# A nanobody against dynein light chain

Target, eukaryotic dynein light chain: MSLRKIIIKHLDMSQEMQKDALDIASQALDKFCIEKHIAAYIKKEFDKKYGPFWHCVVGRNFGSCVTHKANHFIYFYLSQIAILLFKAD

Starting nanobody, numbered sequentially rather than by an antibody scheme: QVQLQESGGGLVQAGGSLRLSCAASGTISGADQFGWYRQAPGKEREFVATITRAGLTLYADSVKGRFTISRDNAKNTVYLQMNSLKPEDTAVYYCAVSLEDDDDKTYWGQGTQVTVSS

The two are predicted to dock like this:
Amino acid sequence: MSLRKIIIKHLDMSQEMQKDALDIASQALDKFCIEKHIAAYIKKEFDKKYGPFWHCVVGRNFGSCVTHKANHFIYFYLSQIAILLFKAD
Amino acid sequence: QVQLQESGGGLVQAGGSLRLSCAASGTISGADQFGWYRQAPGKEREFVATITRAGLTLYADSVKGRFTISRDNAKNTVYLQMNSLKPEDTAVYYCAVSLEDDDDKTYWGQGTQVTVSS
């Protein structure tokens, strides 16, 4: 068992949204083991709180290249799982 | 080698409070992130709270609003203030730490018993 380690790689997001992203991701890890279910939970909770249309990718080893709306992007690791959460336009 | 010493556990009535402490010592390059976990008899060890060097905190939903994690970086010590305790909080509480120069390695304490009577 390892610590629920937080590593923020890239951030363009308010401090409130950042805190929510981390809190909701932590909840998702408690509820789900399958990466697409984790991603769906995070996306749906963000859509509820901040409006549609958020996108979320969850995995251990992936590359990404996305264009995002200003102030609507976070890429972080939680428990060695990579989480990409953003809003495009 | 890193050594963790938990203290502050004990027996308390429901609705009561306890403050756990955990001091990190030994060969330390610098504590990056501390955490608290707990394990009730017959259950898996579960996440309680964590705090980064910068002070960013996360809590399990079951303790949010009742428990507060804090740290003293000068003393390499982490604290868990536990308020409004419930019998469901009864468990062995474990301190954990990761170091700045080794993101993959977690060091664990021996645990301190917390028992909440109804």

All structures and binding outcomes here are computed predictions, and none has been measured.

## L99->D

L99, in the binder's CDR3, only grazes target K5. There is reason to expect that aspartate here makes binding neither stronger nor weaker. D99 forms a backbone hydrogen bond to K5, and binder L58 gains contact with target R4, but binder T106 loses its hydrogen bond to the backbone of target L3. These changes may cancel. The starting design remains the template, the best design so far.

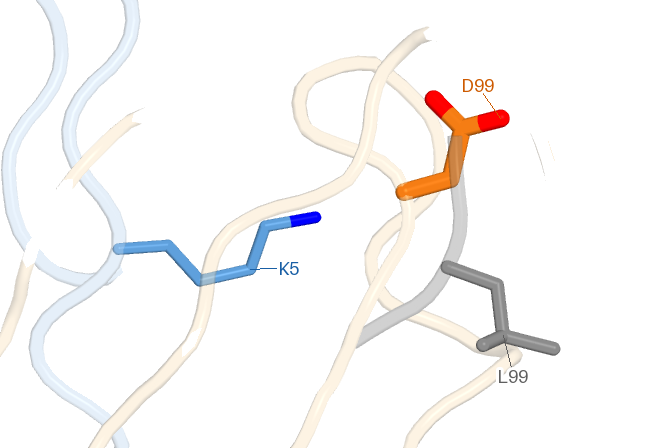
L99->D beside target K5, with the old side chain gray, the new one orange and the target blue. Here and below, any dashes link polar atoms that lie close in one sampled model; a bond that most other predictions lack is treated as absent in the text.

## T52->F

T52 in CDR2 rests against target I6. When phenylalanine is modeled here, the complex is greatly destabilized. No reliable binding arrangement emerges, possibly because the ring cannot fit where threonine does.

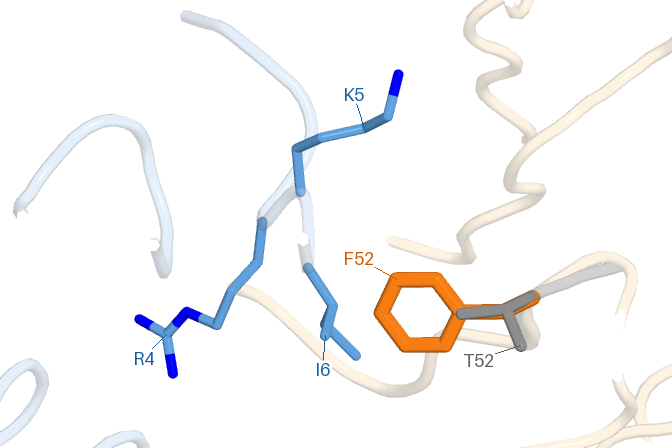
T52->F superimposed on the template's pose, with target R4, K5 and I6.

## G35->M/T50->D

G35 in CDR1 lightly touches target L3, while T50 in CDR2 skirts target L3, R4 and I6. With both mutations, the binder is predicted to grip far worse, and its placement becomes uncertain. Crowding by methionine or burial of the aspartate's charge could be responsible.

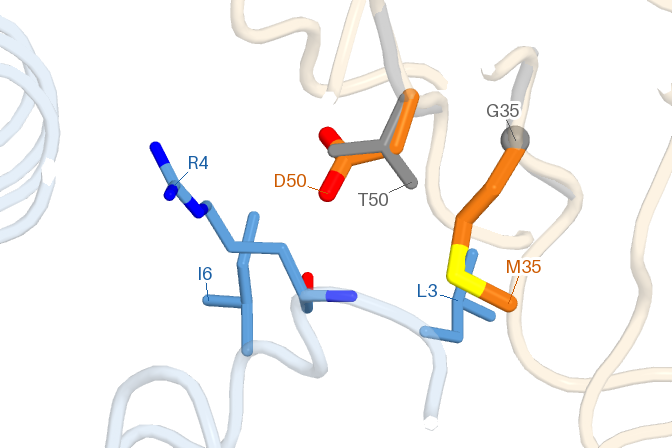
G35->M/T50->D overlaid on the template's pose, with target L3, R4 and I6.

## T57->Q/D104->L

T57 in CDR2 hydrogen-bonds to target K19 through both backbone and side chain, and D104 in CDR3 just reaches target Q80. There is reason to expect that this pair weakens binding. Q57 makes no lasting contact, while L104 stays marginal. The lost bonds to K19 are the likelier cause, though neither mutation is tested alone.

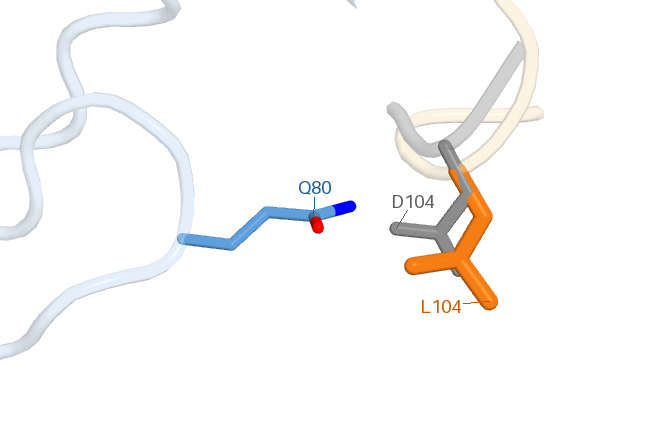
D104->L beside target Q80.

## L56->I

L56 in CDR2 lies against target I6 and L22. When isoleucine is modeled here, the complex is stabilized, and this variant becomes the template. I56 brushes target I6, I8, Q18 and L22. Its branching near the backbone may suit the loop, but these lighter contacts do not themselves explain the gain.

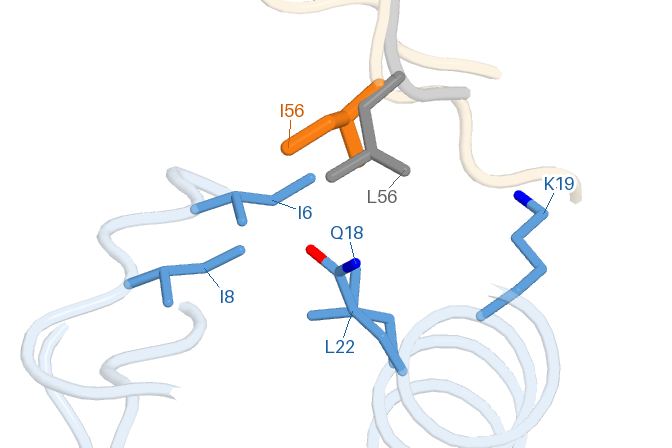
L56->I among target I6, I8, Q18, K19 and L22.

## T52->M/I56->Y

In CDR2, T52 sits on target I6, and I56 skims target I6, I8, Q18 and L22. With both enlarged, the binder is expected to grip much worse and has no dependable pose. As with T52->F, the space around I6 may be too tight for added bulk.

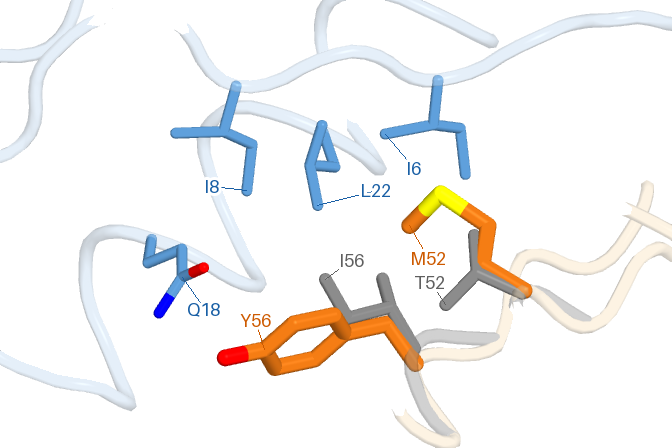
T52->M/I56->Y placed on the template's pose, with target I6, I8, Q18 and L22.

## A31->V/D32->Y/D101->E

D32 in CDR1 forms a salt bridge with target K5, whereas neighboring A31 and D101 in CDR3 have no steady partner. There is reason to expect stronger binding from this variant, and all three mutations enter the template.

Y32 packs against K5 and hydrogen-bonds to the backbone of target I6. V31 and E101 remain unengaged, and binder K64 loses a salt bridge to target D23. An aromatic ring along the lysine's hydrocarbon stem may be worth more than an exposed charge pair, although the tyrosine's contribution is not isolated.

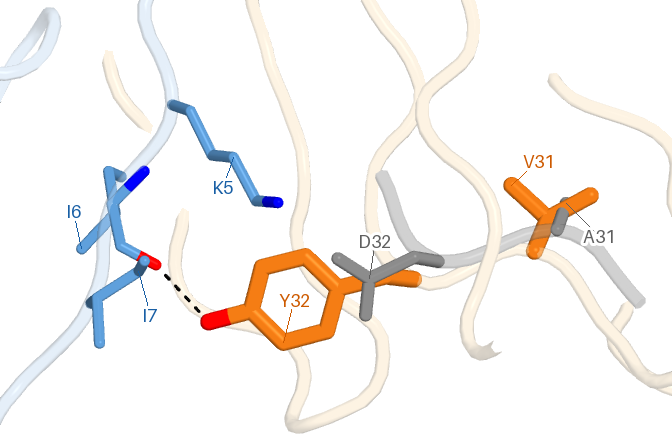
A31->V/D32->Y with target K5, I6 and I7.

## Q33->W/S98->I

Q33 in CDR1 contacts target L3 and K5 and hydrogen-bonds to the backbone of target R4 and I6. S98 in CDR3 grazes L3 and K5. Modeling the two mutations strongly destabilizes the complex and leaves its geometry unresolved. Tryptophan probably cannot reproduce the bonds of glutamine's amide, which is both donor and acceptor, though isoleucine may also contribute.

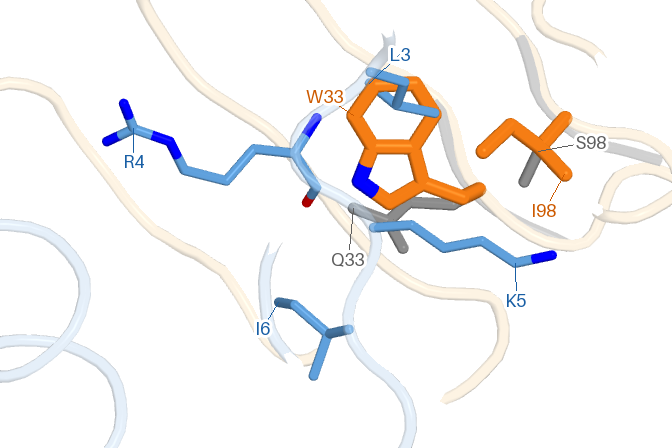
Q33->W/S98->I superimposed on the template's pose, with target L3, R4, K5 and I6.

## I28->S

I28 in CDR1 has no consistent contact with the target. With serine, the binder is predicted to grip about the same. S28 is equally detached, which probably explains the indifference. The template keeps I28.

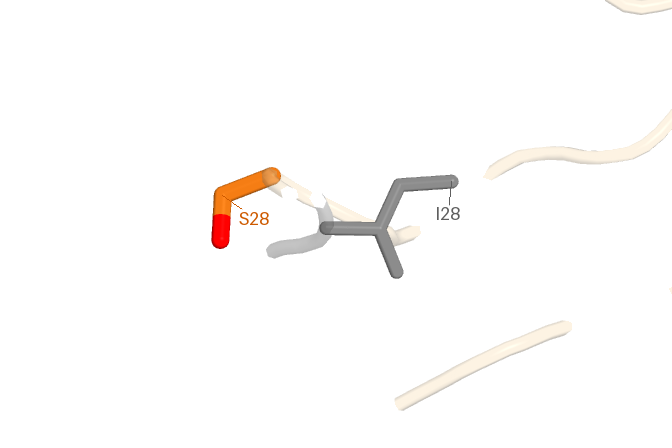
I28->S, with no target residue near enough to draw.

## G35->Q

G35 in CDR1 offers target L3 only a glancing contact. There is reason to expect that glutamine makes binding far weaker. No trustworthy pose results, and this single mutation suggests that the position has little room for a side chain.

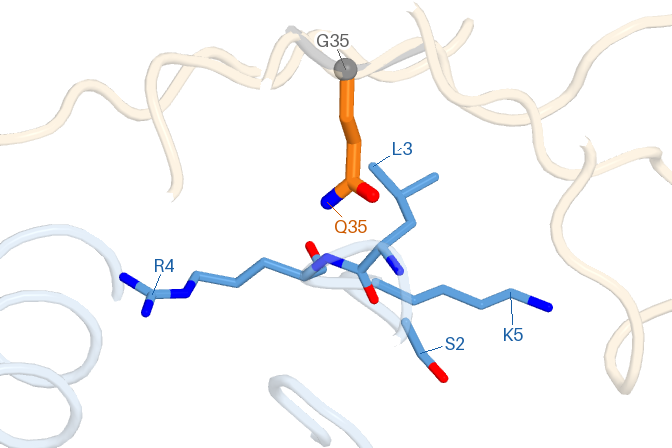
G35->Q overlaid on the template's pose, with target S2, L3, R4 and K5.

## Y32->R/G35->D/S98->G

Binder Y32 engages target K5 and the I6 backbone. Binder G35 and S98 both skim target L3, with S98 also reaching K5. When these mutations are modeled, the complex is severely destabilized, with no clear arrangement. Filling position 35 may be enough to account for this, and R32 could also repel K5.

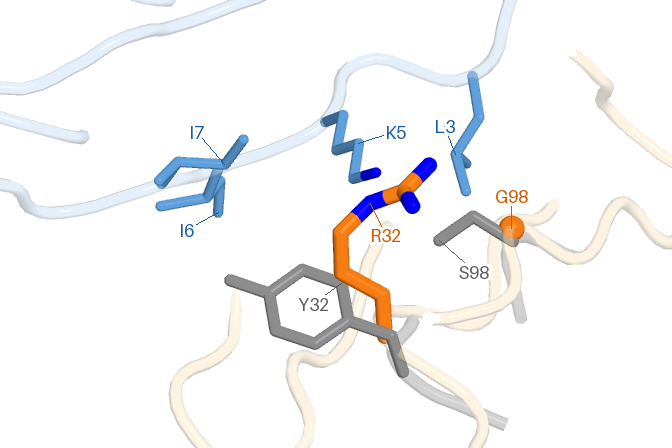
Y32->R/S98->G placed on the template's pose, with target L3, K5, I6 and I7.

## T50->I/D104->S

T50 in CDR2 lightly meets target L3, R4 and I6, and D104 in CDR3 borders target K5 and Q80. With this pair, the computed grip is far worse.

I50 presses on R4 and I6, while S104 stays peripheral. Binder K64 regains its salt bridge to target D23, and binder W108 reaches L3. However, binder Q33 loses its packing against L3, T52 its contact with I6, and T106 its hydrogen bond to L3. The larger residue at 50 may gain contact by displacing more valuable interactions.

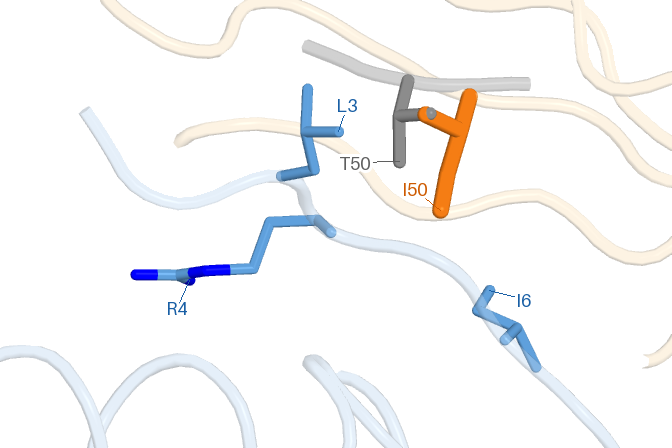
T50->I beside target L3, R4 and I6.

## Q33->D/S98->M/T106->Y

Binder Q33 bonds to the backbone of target R4 and I6. In CDR3, S98 skirts target L3 and K5, and T106 holds L3 by packing and a hydrogen bond to its backbone. There is reason to expect much weaker binding from this variant, which cannot be placed reliably. Replacing two partners of the target backbone at once is a plausible cause.

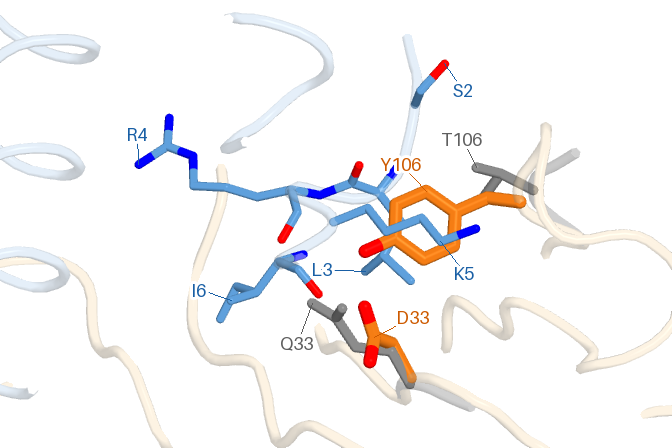
Q33->D/T106->Y superimposed on the template's pose, with target S2, L3, R4, K5 and I6.

## S98->L

S98 in CDR3 makes only slight contact with target L3 and K5. When leucine is modeled here, the complex is essentially unaffected, so the template keeps serine. L98 packs against both residues, while binder A96 gains contact with L3 and binder D103 with K5. Why the added contacts bring no benefit is unclear. The tolerance for leucine does hint that the variants changing both 33 and 98 suffer mainly from losing Q33.

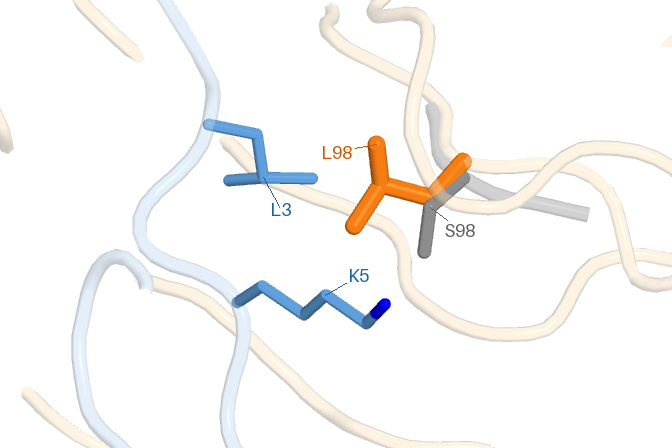
S98->L beside target L3 and K5.

## S29->G/E100->S

Neither S29 in CDR1 nor E100 in CDR3 steadily touches the target. With both mutations, the binder is predicted to grip better, and the variant becomes the template. Binder S100 and E101 now form backbone hydrogen bonds to target K5, S98 also bonds to it, and E101 lies against target I7. CDR3 appears to settle around the lysine, although the shares of the two mutations cannot be separated.

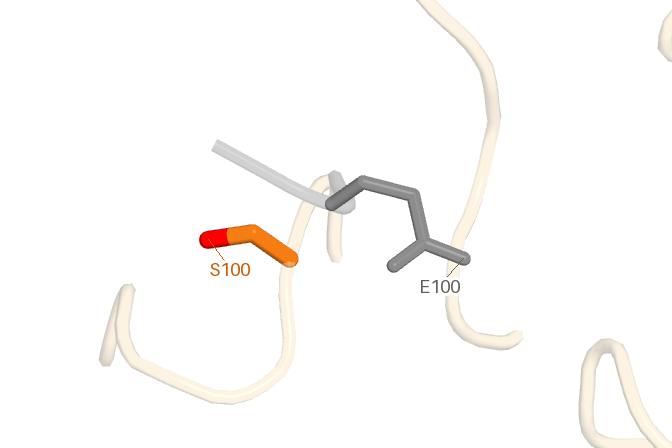
E100->S, shown without target residues.

## I56->T/L58->R

In CDR2, I56 brushes target I6, I8, Q18 and L22, while L58 nestles against target I6, L22, D23 and S26. When the pair is modeled, the complex is greatly destabilized, and no convincing pose remains. Polar and charged replacements probably suit the nonpolar patch at I6 and L22 poorly, even with acidic D23 nearby.

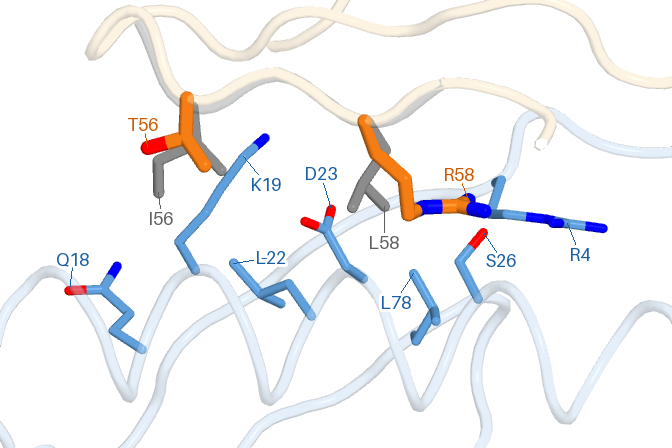
I56->T/L58->R overlaid on the template's pose, with target R4, Q18, K19, L22, D23, S26 and L78.

## The resulting design and the target's preferences

The best design carries S29->G/A31->V/D32->Y/L56->I/E100->S/D101->E. It is predicted to bind far better than the starting nanobody, through a confidently modeled interface.

Final sequence: QVQLQESGGGLVQAGGSLRLSCAASGTIGGVYQFGWYRQAPGKEREFVATITRAGITLYADSVKGRFTISRDNAKNTVYLQMNSLKPEDTAVYYCAVSLSEDDDKTYWGQGTQVTVSS

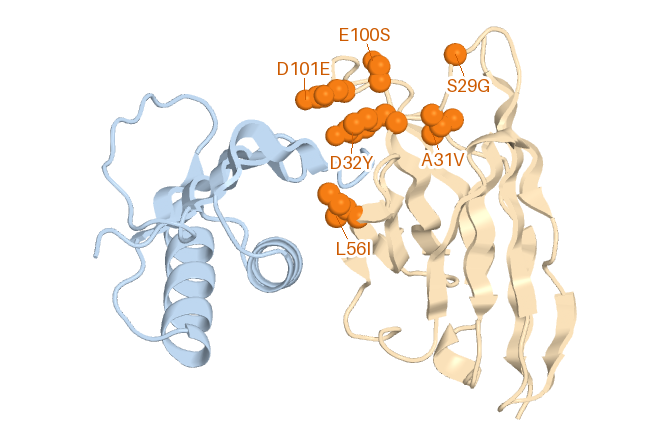
The whole final complex, with the target pale blue, the binder pale orange and side chains that differ from the start as orange spheres.

The predictions favor a binder that holds the target's N-terminal stretch, M1 to I7, by both backbone and side chains. Binder Y32, Q33, Y37 and T106 combine packing with hydrogen bonds to that backbone, a role suited to hydroxyl and amide groups. Framework R45, F47 and W108, never varied here, add packing at target M1, S2 and R4. Around target K5, the favored arrangement is an aromatic ring at binder position 32 and hydrogen bonds from CDR3, with serine at 100 and either serine or, in an earlier template, leucine at 98.

In CDR2, the models favor compact threonines at 50 and 52, threonine at 57 to bond with target K19, and aliphatic I56 and L58 over target I6 and L22. They argue against replacing G35, adding bulk at 50 or 52, and combinations that remove Q33 or make 56 and 58 polar. Extra packing is not expected to help when it costs the existing hold on target L3 and I6.